Substitutions in a nanobody designed against heat shock protein 15

Target, heat shock protein 15: MSEQVRLDKWLWAARFFKTRGMAQKAIDGGKVHYNGARTKVSKIVEPGALLALPQGWDRVEVEIIDVSDKRRGASEAQALYRETPASIERRTREAEIRRMDKSMQPPKGRPDRRARRDIQNFQRHQHDDS

Starting nanobody, numbered sequentially along its chain: QVQLVESGGGLVQAGGSLRLSCTASGRTSLISIIAWFRQAPGKERDRVSAITWSGGIPWYHDSVKGRFTISRDNAKNTVYLQMNSLKPEDTAVYYCAALLFGDMDDESNFDYWGQGTQVTVSS

Predicted starting complex, target first:
């Protein structure tokens, strides 16, 4: 039957965080969304669920493919999830915007994150700050 | 861009049932979540149900759990809301909306909305 793995351990096993403690802090801080909503460290992960979380300067969205509580090598960890097409397109567009902004204007004070272009500069920065 | 078209609203007696449909077209592969919202006269708009586009994982507001069922048909790019045991307090305009990315608890993250369909439940 399905393995029961807590979200904090799964995030560590999938190598999104170097330690379980870092995963726990991100979840408790509201930076990790499970199926679109804030969640708890004790959430039991399910195949097919969506996760959104910070990765460096970006927020990424992945679908959980497989459940594991074992932290293995990078290729095994990457097999546990798949980044969604929406996440890939958004990251690519934001990277392009950052490149164009640098080449044409001084930095705008935009922090790293966010899903939308029409957000005012600082109204939503708490969600994107990483 | 994504376009959403709702159907299935109407007038029904308390205890009755309706099925709402939300058909998506355009760049539908970019959809992360489809949600149903409702707004009654003089009330704030509330999210009543949602479903992940890829995995089909449902979410329900407590006020509709056990009575409403959300589902999707990938072949038709359509999300359904089956509403059973309807009550007068379910009377509202129902909207489907698409979230491409972000926190679904923040309504402003839903970039694409249908036109709305009226559901009226008489006593």
């Amino acid at each position: 039957m399905s393995e029961q793995v807590r979200l904090d351990k799964w995030l560590w096993a999938a190598r999104f965080f170097k330690t379980r403690g870092m995963a726990q802090k991100a979840i408790d801080g509201g930076k990790v969304h499970y199926n679109g909503a804030r969640t708890k460290v004790s959430k039991i992960v399910e195949p097919g669920a969506l996760l959104a979380l910070p990765q460096g300067w970006d927020r990424v969205e992945v679908e959980i493919i497989d459940v594991s509580d074992k932290r293995r090598g990078a290729s095994e960890a990457q097999a546990l999830y798949r980044e969604t097409p929406a996440s890939i397109e958004r990251r690519t567009r934001e990277a392009e915007i950052r490149r164009m902004d640098k080449s044409m204007q001084p930095p705008k004070g935009r922090p790293d994150r966010r899903a939308r272009r029409d957000i005012q500069n600082f109204q939503r920065h708490q969600h994107d700050d990483s | 861009q994504v376009q959403l078209v709702e159907s299935g609203g109407g007038l029904v007696q308390a205890g009755g049932s309706l099925r709402l449909s939300c058909t998506a077209s355009g760049r539908t592969s970019l959809i992360s979540i489809i949600a149903w919202f409702r707004q009654a006269p003089g009330k704030e708009r509330d999210r009543v149900s949602a479903i992940t586009w890829s995995g089909g994982i449902p979410w329900y507001h407590d006020s509709v759990k056990g009575r409403f069922t959300i589902s999707r048909d990938n072949a038709k790019n359509t999300v359904y809301l089956q509403m059973n045991s309807l009550k007068p307090e379910d009377t509202a305009v129902y909207y489907c909306a698409a979230l491409l990315f972000g926190d679904m608890d923040d309504e402003s993250n839903f970039d694409y909305w249908g036109q709305g369909t009226q559901v009226t439940v008489s006593s």

All structures and binding effects described here were computed, not measured.

Trial 1. I57L together with D105S was predicted to be strongly deleterious relative to the starting design, which served as the first reference. In the nanobody, I57 of CDR2 had rested against target G48, while D105 of CDR3 had only grazed target G36 and A37. The variant could not be placed on the target with confidence. Leucine is as hydrophobic as isoleucine but branches differently, which might matter against a glycine, where the surface is mostly backbone. Either substitution could have been responsible, however, and neither was kept.

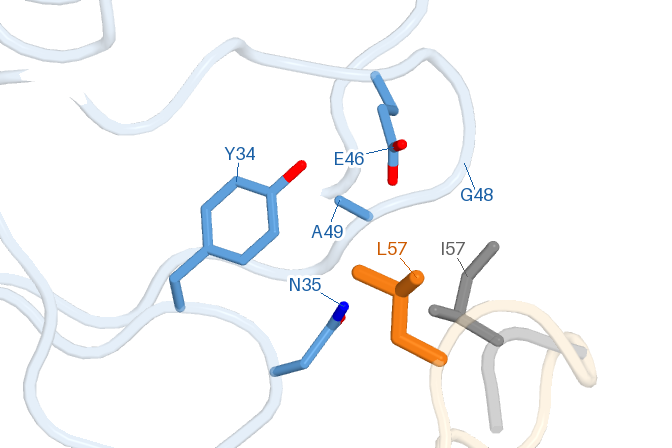
Nanobody I57L near target E46, G48 and A49, with the old side chain in gray, the new one in orange and target residues in blue. Dashes in these pictures mark polar contacts in a single prediction; the description keeps to bonds found in a majority of the models.

Trial 2. N109G was predicted to be very harmful and was discarded. The nanobody's N109, in CDR3, had made no lasting contact with the target, and the variant had no reliable binding mode, so the contacts did not explain the loss. One possibility is that glycine made CDR3 too flexible to hold its shape.

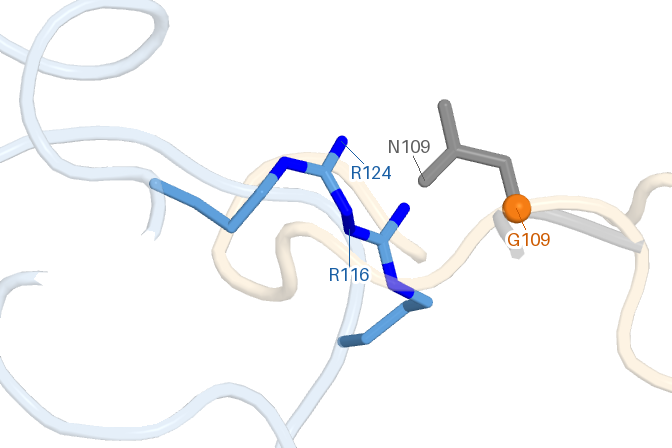
Nanobody N109G overlaid on the reference pose, with target R116 and R124.

Trial 3. The prediction for F101T was strongly deleterious, and the reference stood. F101 in the nanobody's CDR3 had lain against the target's strand residues R59, V60 and E61 and its helix residue R90. With threonine, no dependable complex emerged. Arginine and glutamate have aliphatic stems that can cradle a ring, and a small polar side chain probably could not cover the same surface.

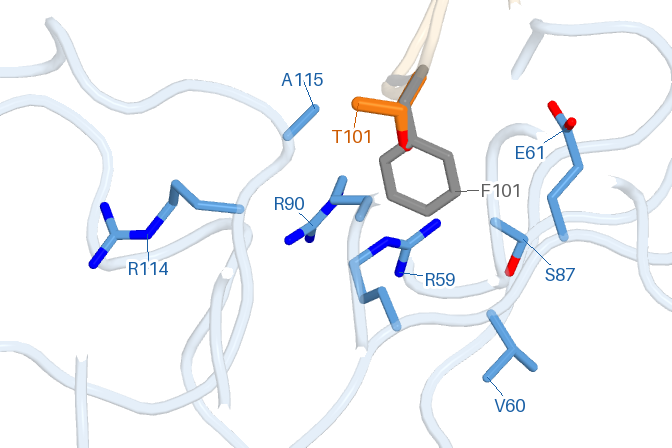
Nanobody F101T superimposed on the reference pose, among target R59, V60, E61 and R90.

Trial 4. Combining S29L with F101Q was predicted to be very harmful, so both were dropped. The nanobody's S29, in CDR1, had only brushed target P85, whereas its F101 had been seated between the target's strand and helix. The variant's placement was uncertain. Glutamine reaches further than threonine but also lacks a broad nonpolar face, making it the likelier cause, although S29L could have contributed.

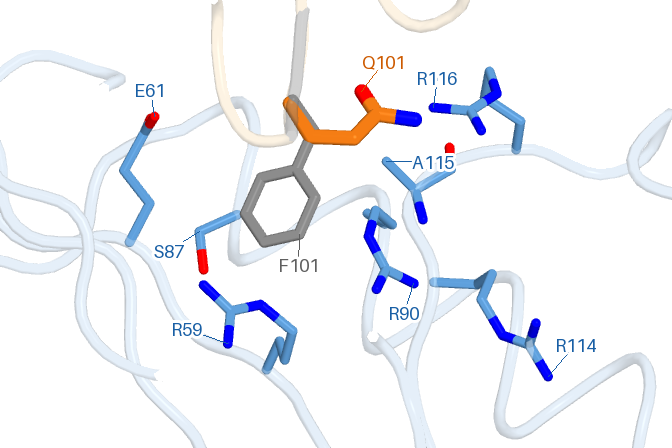
Nanobody F101Q laid over the reference pose, beside target R59, E61, S87 and R90.

Trial 5. D103Y with N109F was predicted to be deleterious, though less severely than the preceding substitutions, and was not retained. In the nanobody's CDR3, D103 had leaned on target H33, and N109 had no steady partner. No trustworthy new contacts could be assigned. A small acidic side chain may suit the histidine better than a bulky ring does, but that effect could not be separated from adding a ring at position 109.

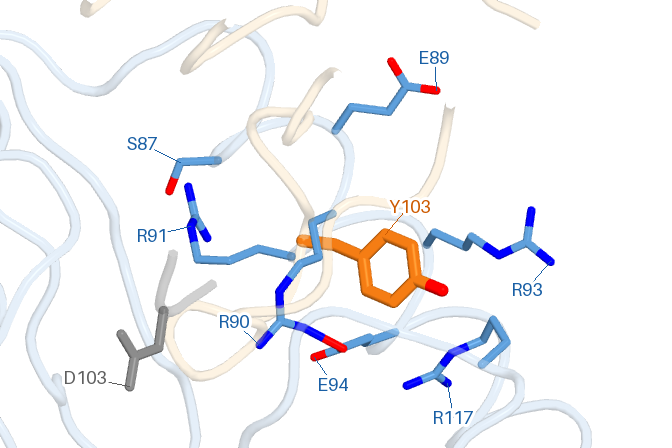
Nanobody D103Y overlaid on the reference pose, with target residues including E89, R90 and R93.

Trial 6. F101E plus M104Y was predicted to be highly harmful, leaving the reference unchanged. Both sat in the nanobody's CDR3, where F101 had covered target R59, V60, E61 and R90, and M104 had lain against target G36 with a hydrogen bond joining their backbones. The variant found no convincing position. Glutamate put a negative charge where the ring had met target E61, and tyrosine might have crowded the backbone pairing.

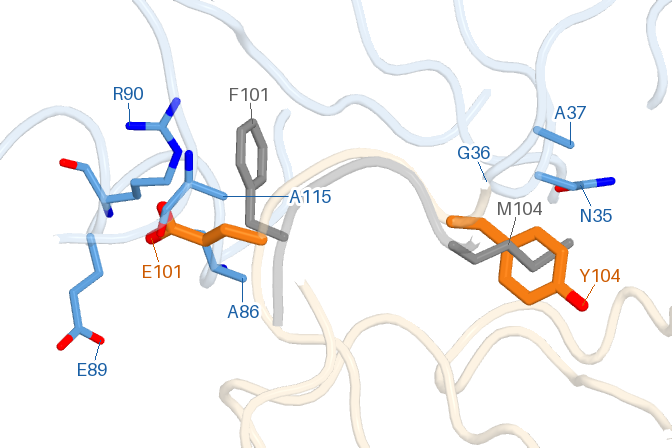
Nanobody F101E and M104Y superimposed on the reference pose, with target N35, G36, A37, E89 and R90.

Trial 7. On its own, M104Y was predicted to be strongly deleterious and was rejected. Where nanobody M104 had paired with the backbone of target G36, the tyrosine variant gave no reliable interface, even with F101 intact. A bond between backbones requires the chains to approach closely. Flexible methionine can bend aside to allow this, while a large rigid ring may not.

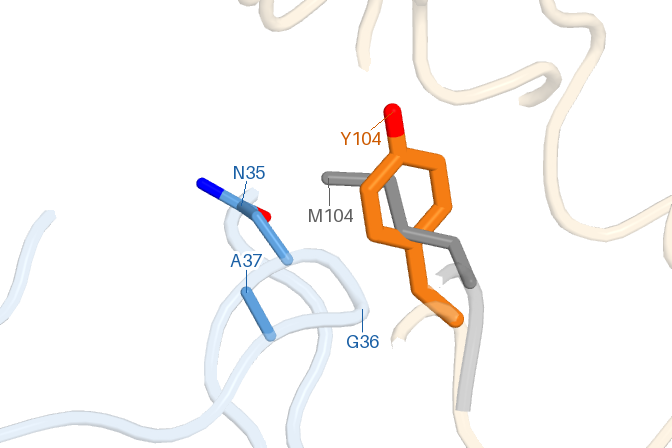
Nanobody M104Y laid over the reference pose, next to target N35, G36 and A37.

Trial 8. L30M together with D105S was predicted to be beneficial, and this variant became the reference. In CDR1, nanobody L30 had contacted target E89, and M30 extended that contact along the helix to P85 and A86. In CDR3, nanobody D105 had grazed target G36 and A37, and S105 grazed only G36. The longer, unbranched methionine plausibly followed the helix surface better, though its share of the gain was not isolated. The presence of D105S in an improved design also pointed suspicion at I57L in trial 1.

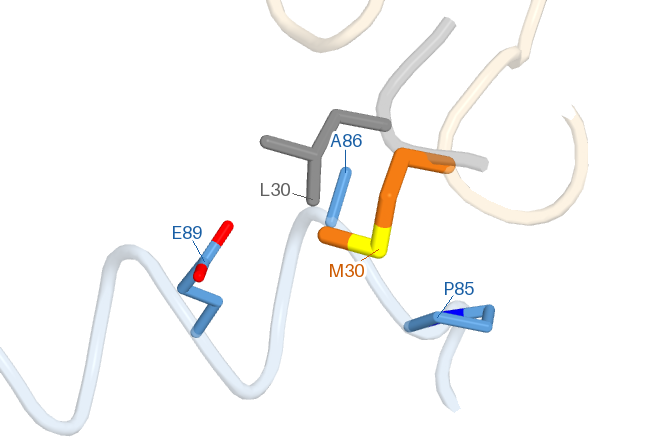
Nanobody L30M with target P85, A86 and E89.

Trial 9. The pair S54N and G55S was predicted to be helpful, and both entered the reference. In the nanobody's CDR2, S54 had hydrogen bonded to target E63, which N54 only skimmed. Meanwhile, nanobody G55 had been in faint contact with target G48 and E63, whereas S55 settled against G48 and hydrogen bonded to its backbone. The loop thus traded one polar attachment for another, and neither substitution could be credited separately.

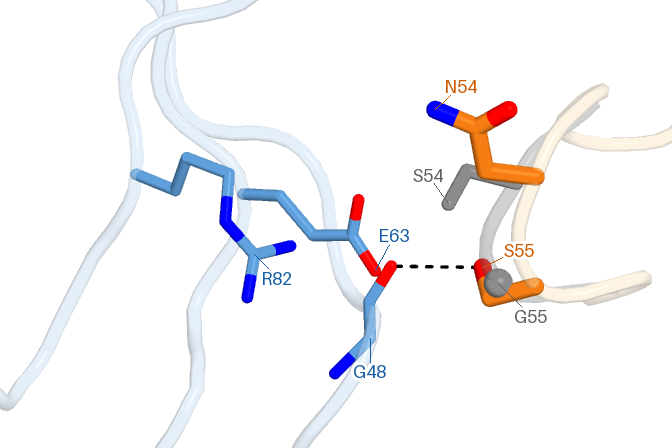
Nanobody S54N and G55S with target G48, E63 and R82.

Trial 10. M104I was predicted to be very harmful, so methionine stayed. Nanobody M104 had been held against target G36, backbone to backbone, and the isoleucine variant could not be confidently positioned. Hydrophobic character was evidently not enough. Isoleucine carries nonpolar bulk close to the main chain, which may have obstructed the approach to the target loop while offering no polar interaction in return.

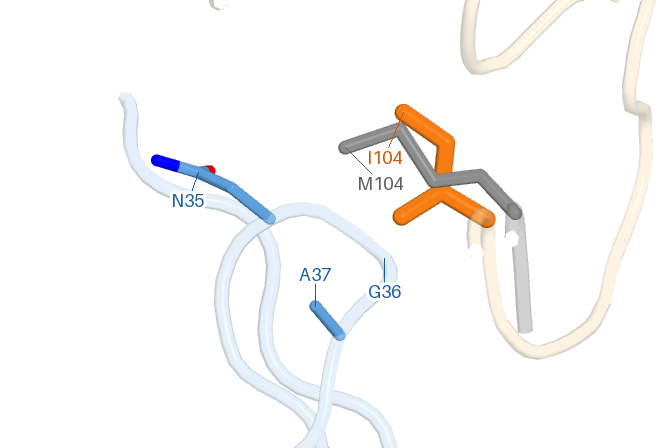
Nanobody M104I overlaid on the reference pose, near target N35, G36 and A37.

Trial 11. For N54H with S55D, the predicted effect was strongly deleterious, and neither was carried forward. Nanobody N54 had lightly touched target E63, and nanobody S55 had bonded to the backbone of target G48. The variant's contacts could not be read reliably. Aspartate lacks serine's hydrogen bond donor and may have been repelled by target E63, although the larger histidine could also have fitted poorly.

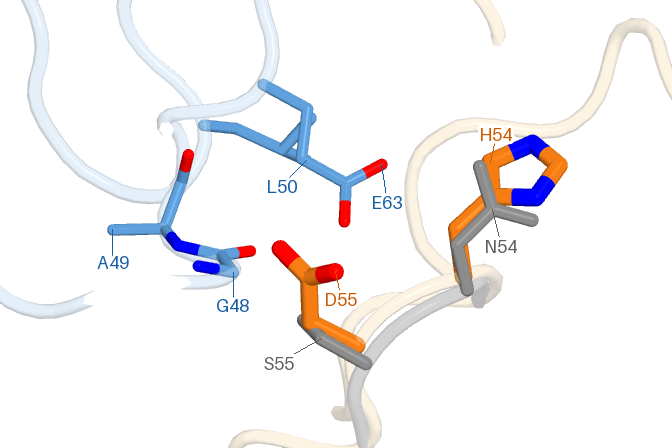
Nanobody N54H and S55D superimposed on the reference pose, with target G48, A49, L50 and E63.

Trial 12. M104T was predicted to be beneficial and gave a new reference. Nanobody T104 preserved methionine's contact and backbone pairing with target G36, and it added a hydrogen bond to the G36 backbone, presumably through its hydroxyl. Threonine branches near the main chain just as isoleucine does, so branching alone could not explain trial 10. Smaller size combined with a polar group probably suited the exposed backbone of this target loop.

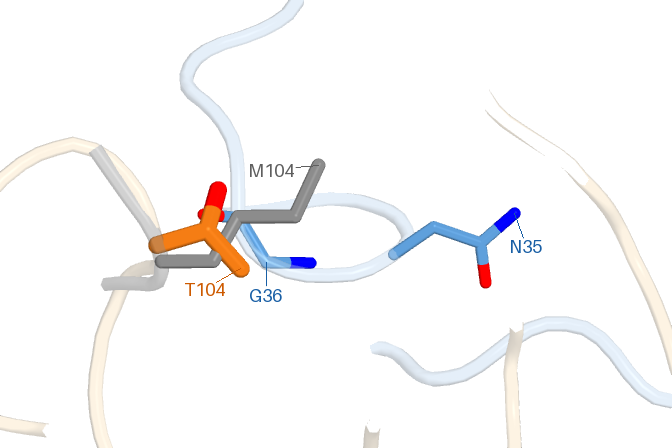
Nanobody M104T beside target N35 and G36.

Trial 13. I57N combined with T104W was predicted to be highly harmful and was set aside. In the reference, nanobody I57 now lay across target E46, G48 and A49, and nanobody T104 was bonded to target G36. No clear binding mode remained. Asparagine made the CDR2 contact polar, and tryptophan replaced the CDR3 hydroxyl with a bulky ring. The latter echoed M104Y, but both could have done damage.

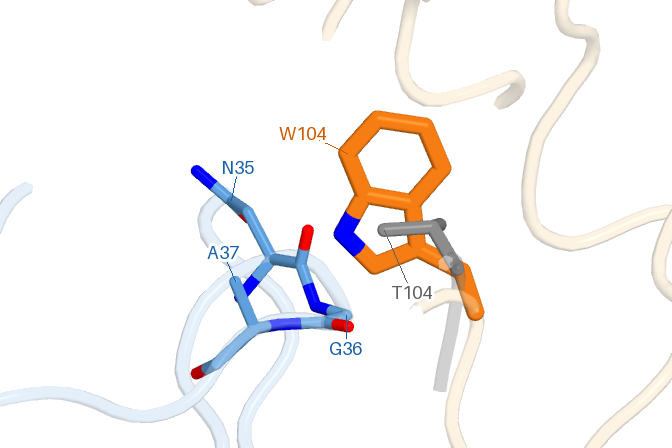
Nanobody T104W laid over the reference pose, with target N35, G36 and A37.

Trial 14. F101E alone was predicted to be strongly deleterious, and phenylalanine was retained. The nanobody's ring had been nestled among target R59, V60, E61, S87 and R90, while the glutamate variant had no credible placement. The target's arginines might have seemed inviting partners for an acid. Taken with F101T, however, the result suggested that this site depended on nonpolar packing, for which a negative charge was no replacement.

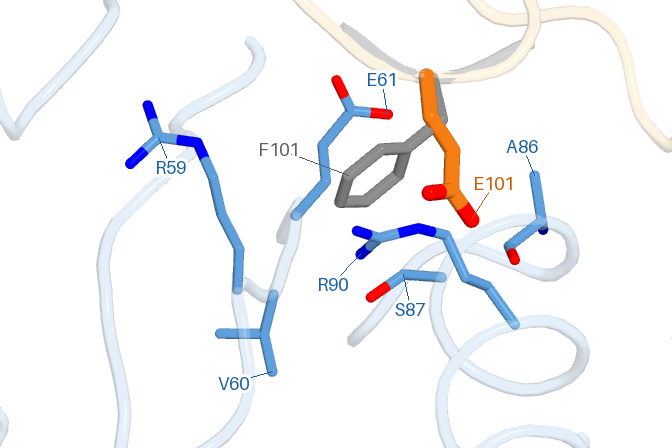
Nanobody F101E overlaid on the reference pose, among target R59, V60, E61, S87 and R90.

Trial 15. Pairing I57V with F101W was predicted to be very harmful, so the reference was unchanged. Nanobody I57 had covered target E46, G48 and A49, and nanobody F101 had spanned the target's strand and helix. The new interface was too uncertain to interpret. Both substitutions preserved chemical class, but valine might have been too short or tryptophan too large, suggesting that exact shape mattered at one position or both.

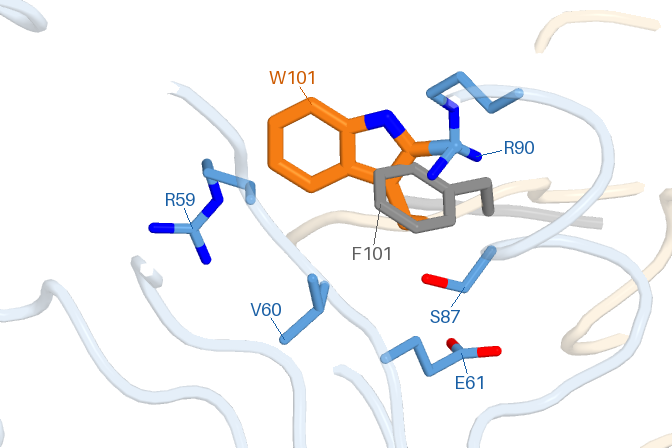
Nanobody F101W with target R59, V60, E61, S87 and R90.

Trial 16. M30N with L100I was predicted to be severely deleterious and was discarded. Nanobody M30 had stretched along target P85, A86 and E89, while L100 in CDR3 had only brushed target E61 and A86. The variant yielded no reliable complex. A shorter, polar asparagine could have lost the helix contact, and isoleucine might have shifted the nanobody's neighboring F101. The trial did not distinguish these possibilities.

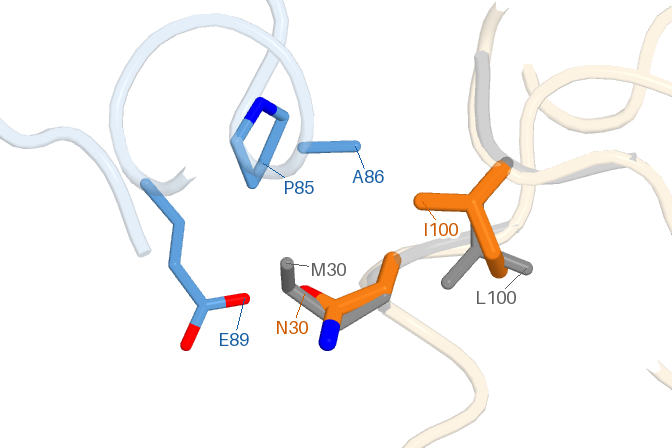
Nanobody M30N and L100I superimposed on the reference pose, near target P85, A86 and E89.

Trial 17. L100W plus T104S was predicted to be very harmful, and neither was kept. Nanobody L100 had made marginal contact with target E61 and A86, and nanobody T104 had been anchored to target G36. Where the variant would sit was unclear. Serine retained a hydroxyl but lost threonine's methyl group, and tryptophan added considerable bulk to CDR3, so the result did not establish whether serine alone would be tolerated.

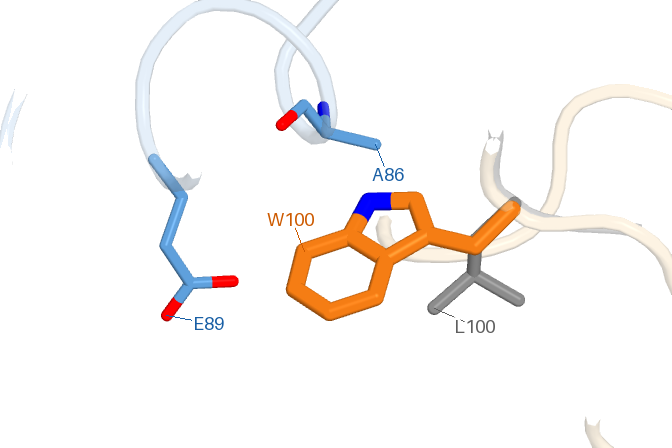
Nanobody L100W laid over the reference pose, beside target A86 and E89.

Trial 18. S29N together with S55G was predicted to be helpful, and both were adopted. Nanobody N29 grazed target P85, much as serine had. Restoring nanobody G55 gave up the hydrogen bond to target G48 and left faint contacts with G48 and E63, but in the resulting complex nanobody N54 hydrogen bonded to target E63. Glycine may have freed CDR2 to position the asparagine, although a contribution from S29N could not be excluded. The bond gained in trial 9 therefore appeared dispensable.

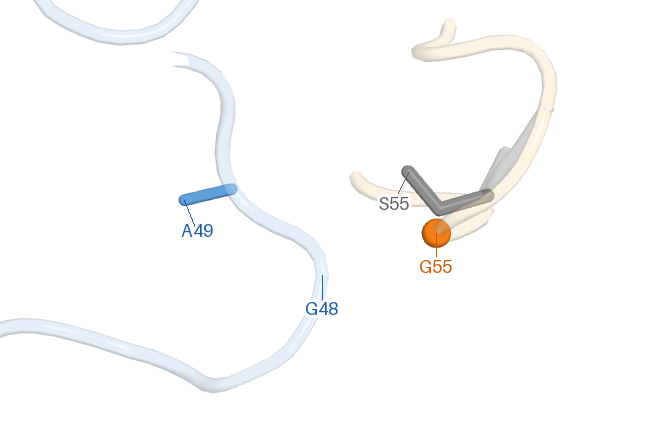
Nanobody S55G with target G48 and A49.

The best design overall came from trial 18. It differed from the start by S29N, L30M, S54N, M104T and D105S, was predicted to be far better than the starting nanobody, and had a confidently modelled interface.

Final nanobody: QVQLVESGGGLVQAGGSLRLSCTASGRTNMISIIAWFRQAPGKERDRVSAITWNGGIPWYHDSVKGRFTISRDNAKNTVYLQMNSLKPEDTAVYYCAALLFGDTSDESNFDYWGQGTQVTVSS

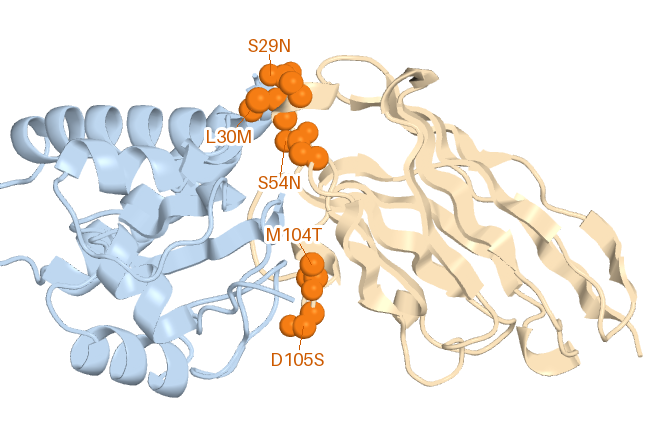
The whole final complex, with the target in pale blue, the nanobody in pale orange and side chains that differ from the start as orange spheres.

Against this target, the predictions favored a CDR3 with phenylalanine at position 101, lying between the target's R59 to E61 strand and its helix at S87 and R90, and a small hydrogen bonding threonine at position 104, against the backbone of target G36. These preferences had the clearest support because they came from single substitutions. Paired substitutions gave weaker support for a long, flexible methionine at nanobody position 30 along the target helix, isoleucine at 57 over target G48, and asparagine at 54 bonding to target E63, with glycine beside it at 55.

Other contacts were present in both the starting and final designs. Nanobody R27 formed a salt bridge with target E89, nanobody S32 hydrogen bonded to target E61, and nanobody I33 and T52 rested on target L50, with T52 also reaching target N35. These positions were never varied, so their preferences remained untested. Nanobody D103, against target H33, was changed only as part of a pair.

The predictions disfavored threonine or glutamate at nanobody position 101, tyrosine or isoleucine at 104, and glycine at 109, even though that position had no steady target contact. Every pair that replaced nanobody L100 or I57 also fared badly, including those with conservative substitutions. The favored binder kept its central hydrophobic side chains in their original shapes and met the target's exposed G36 backbone with a compact polar residue.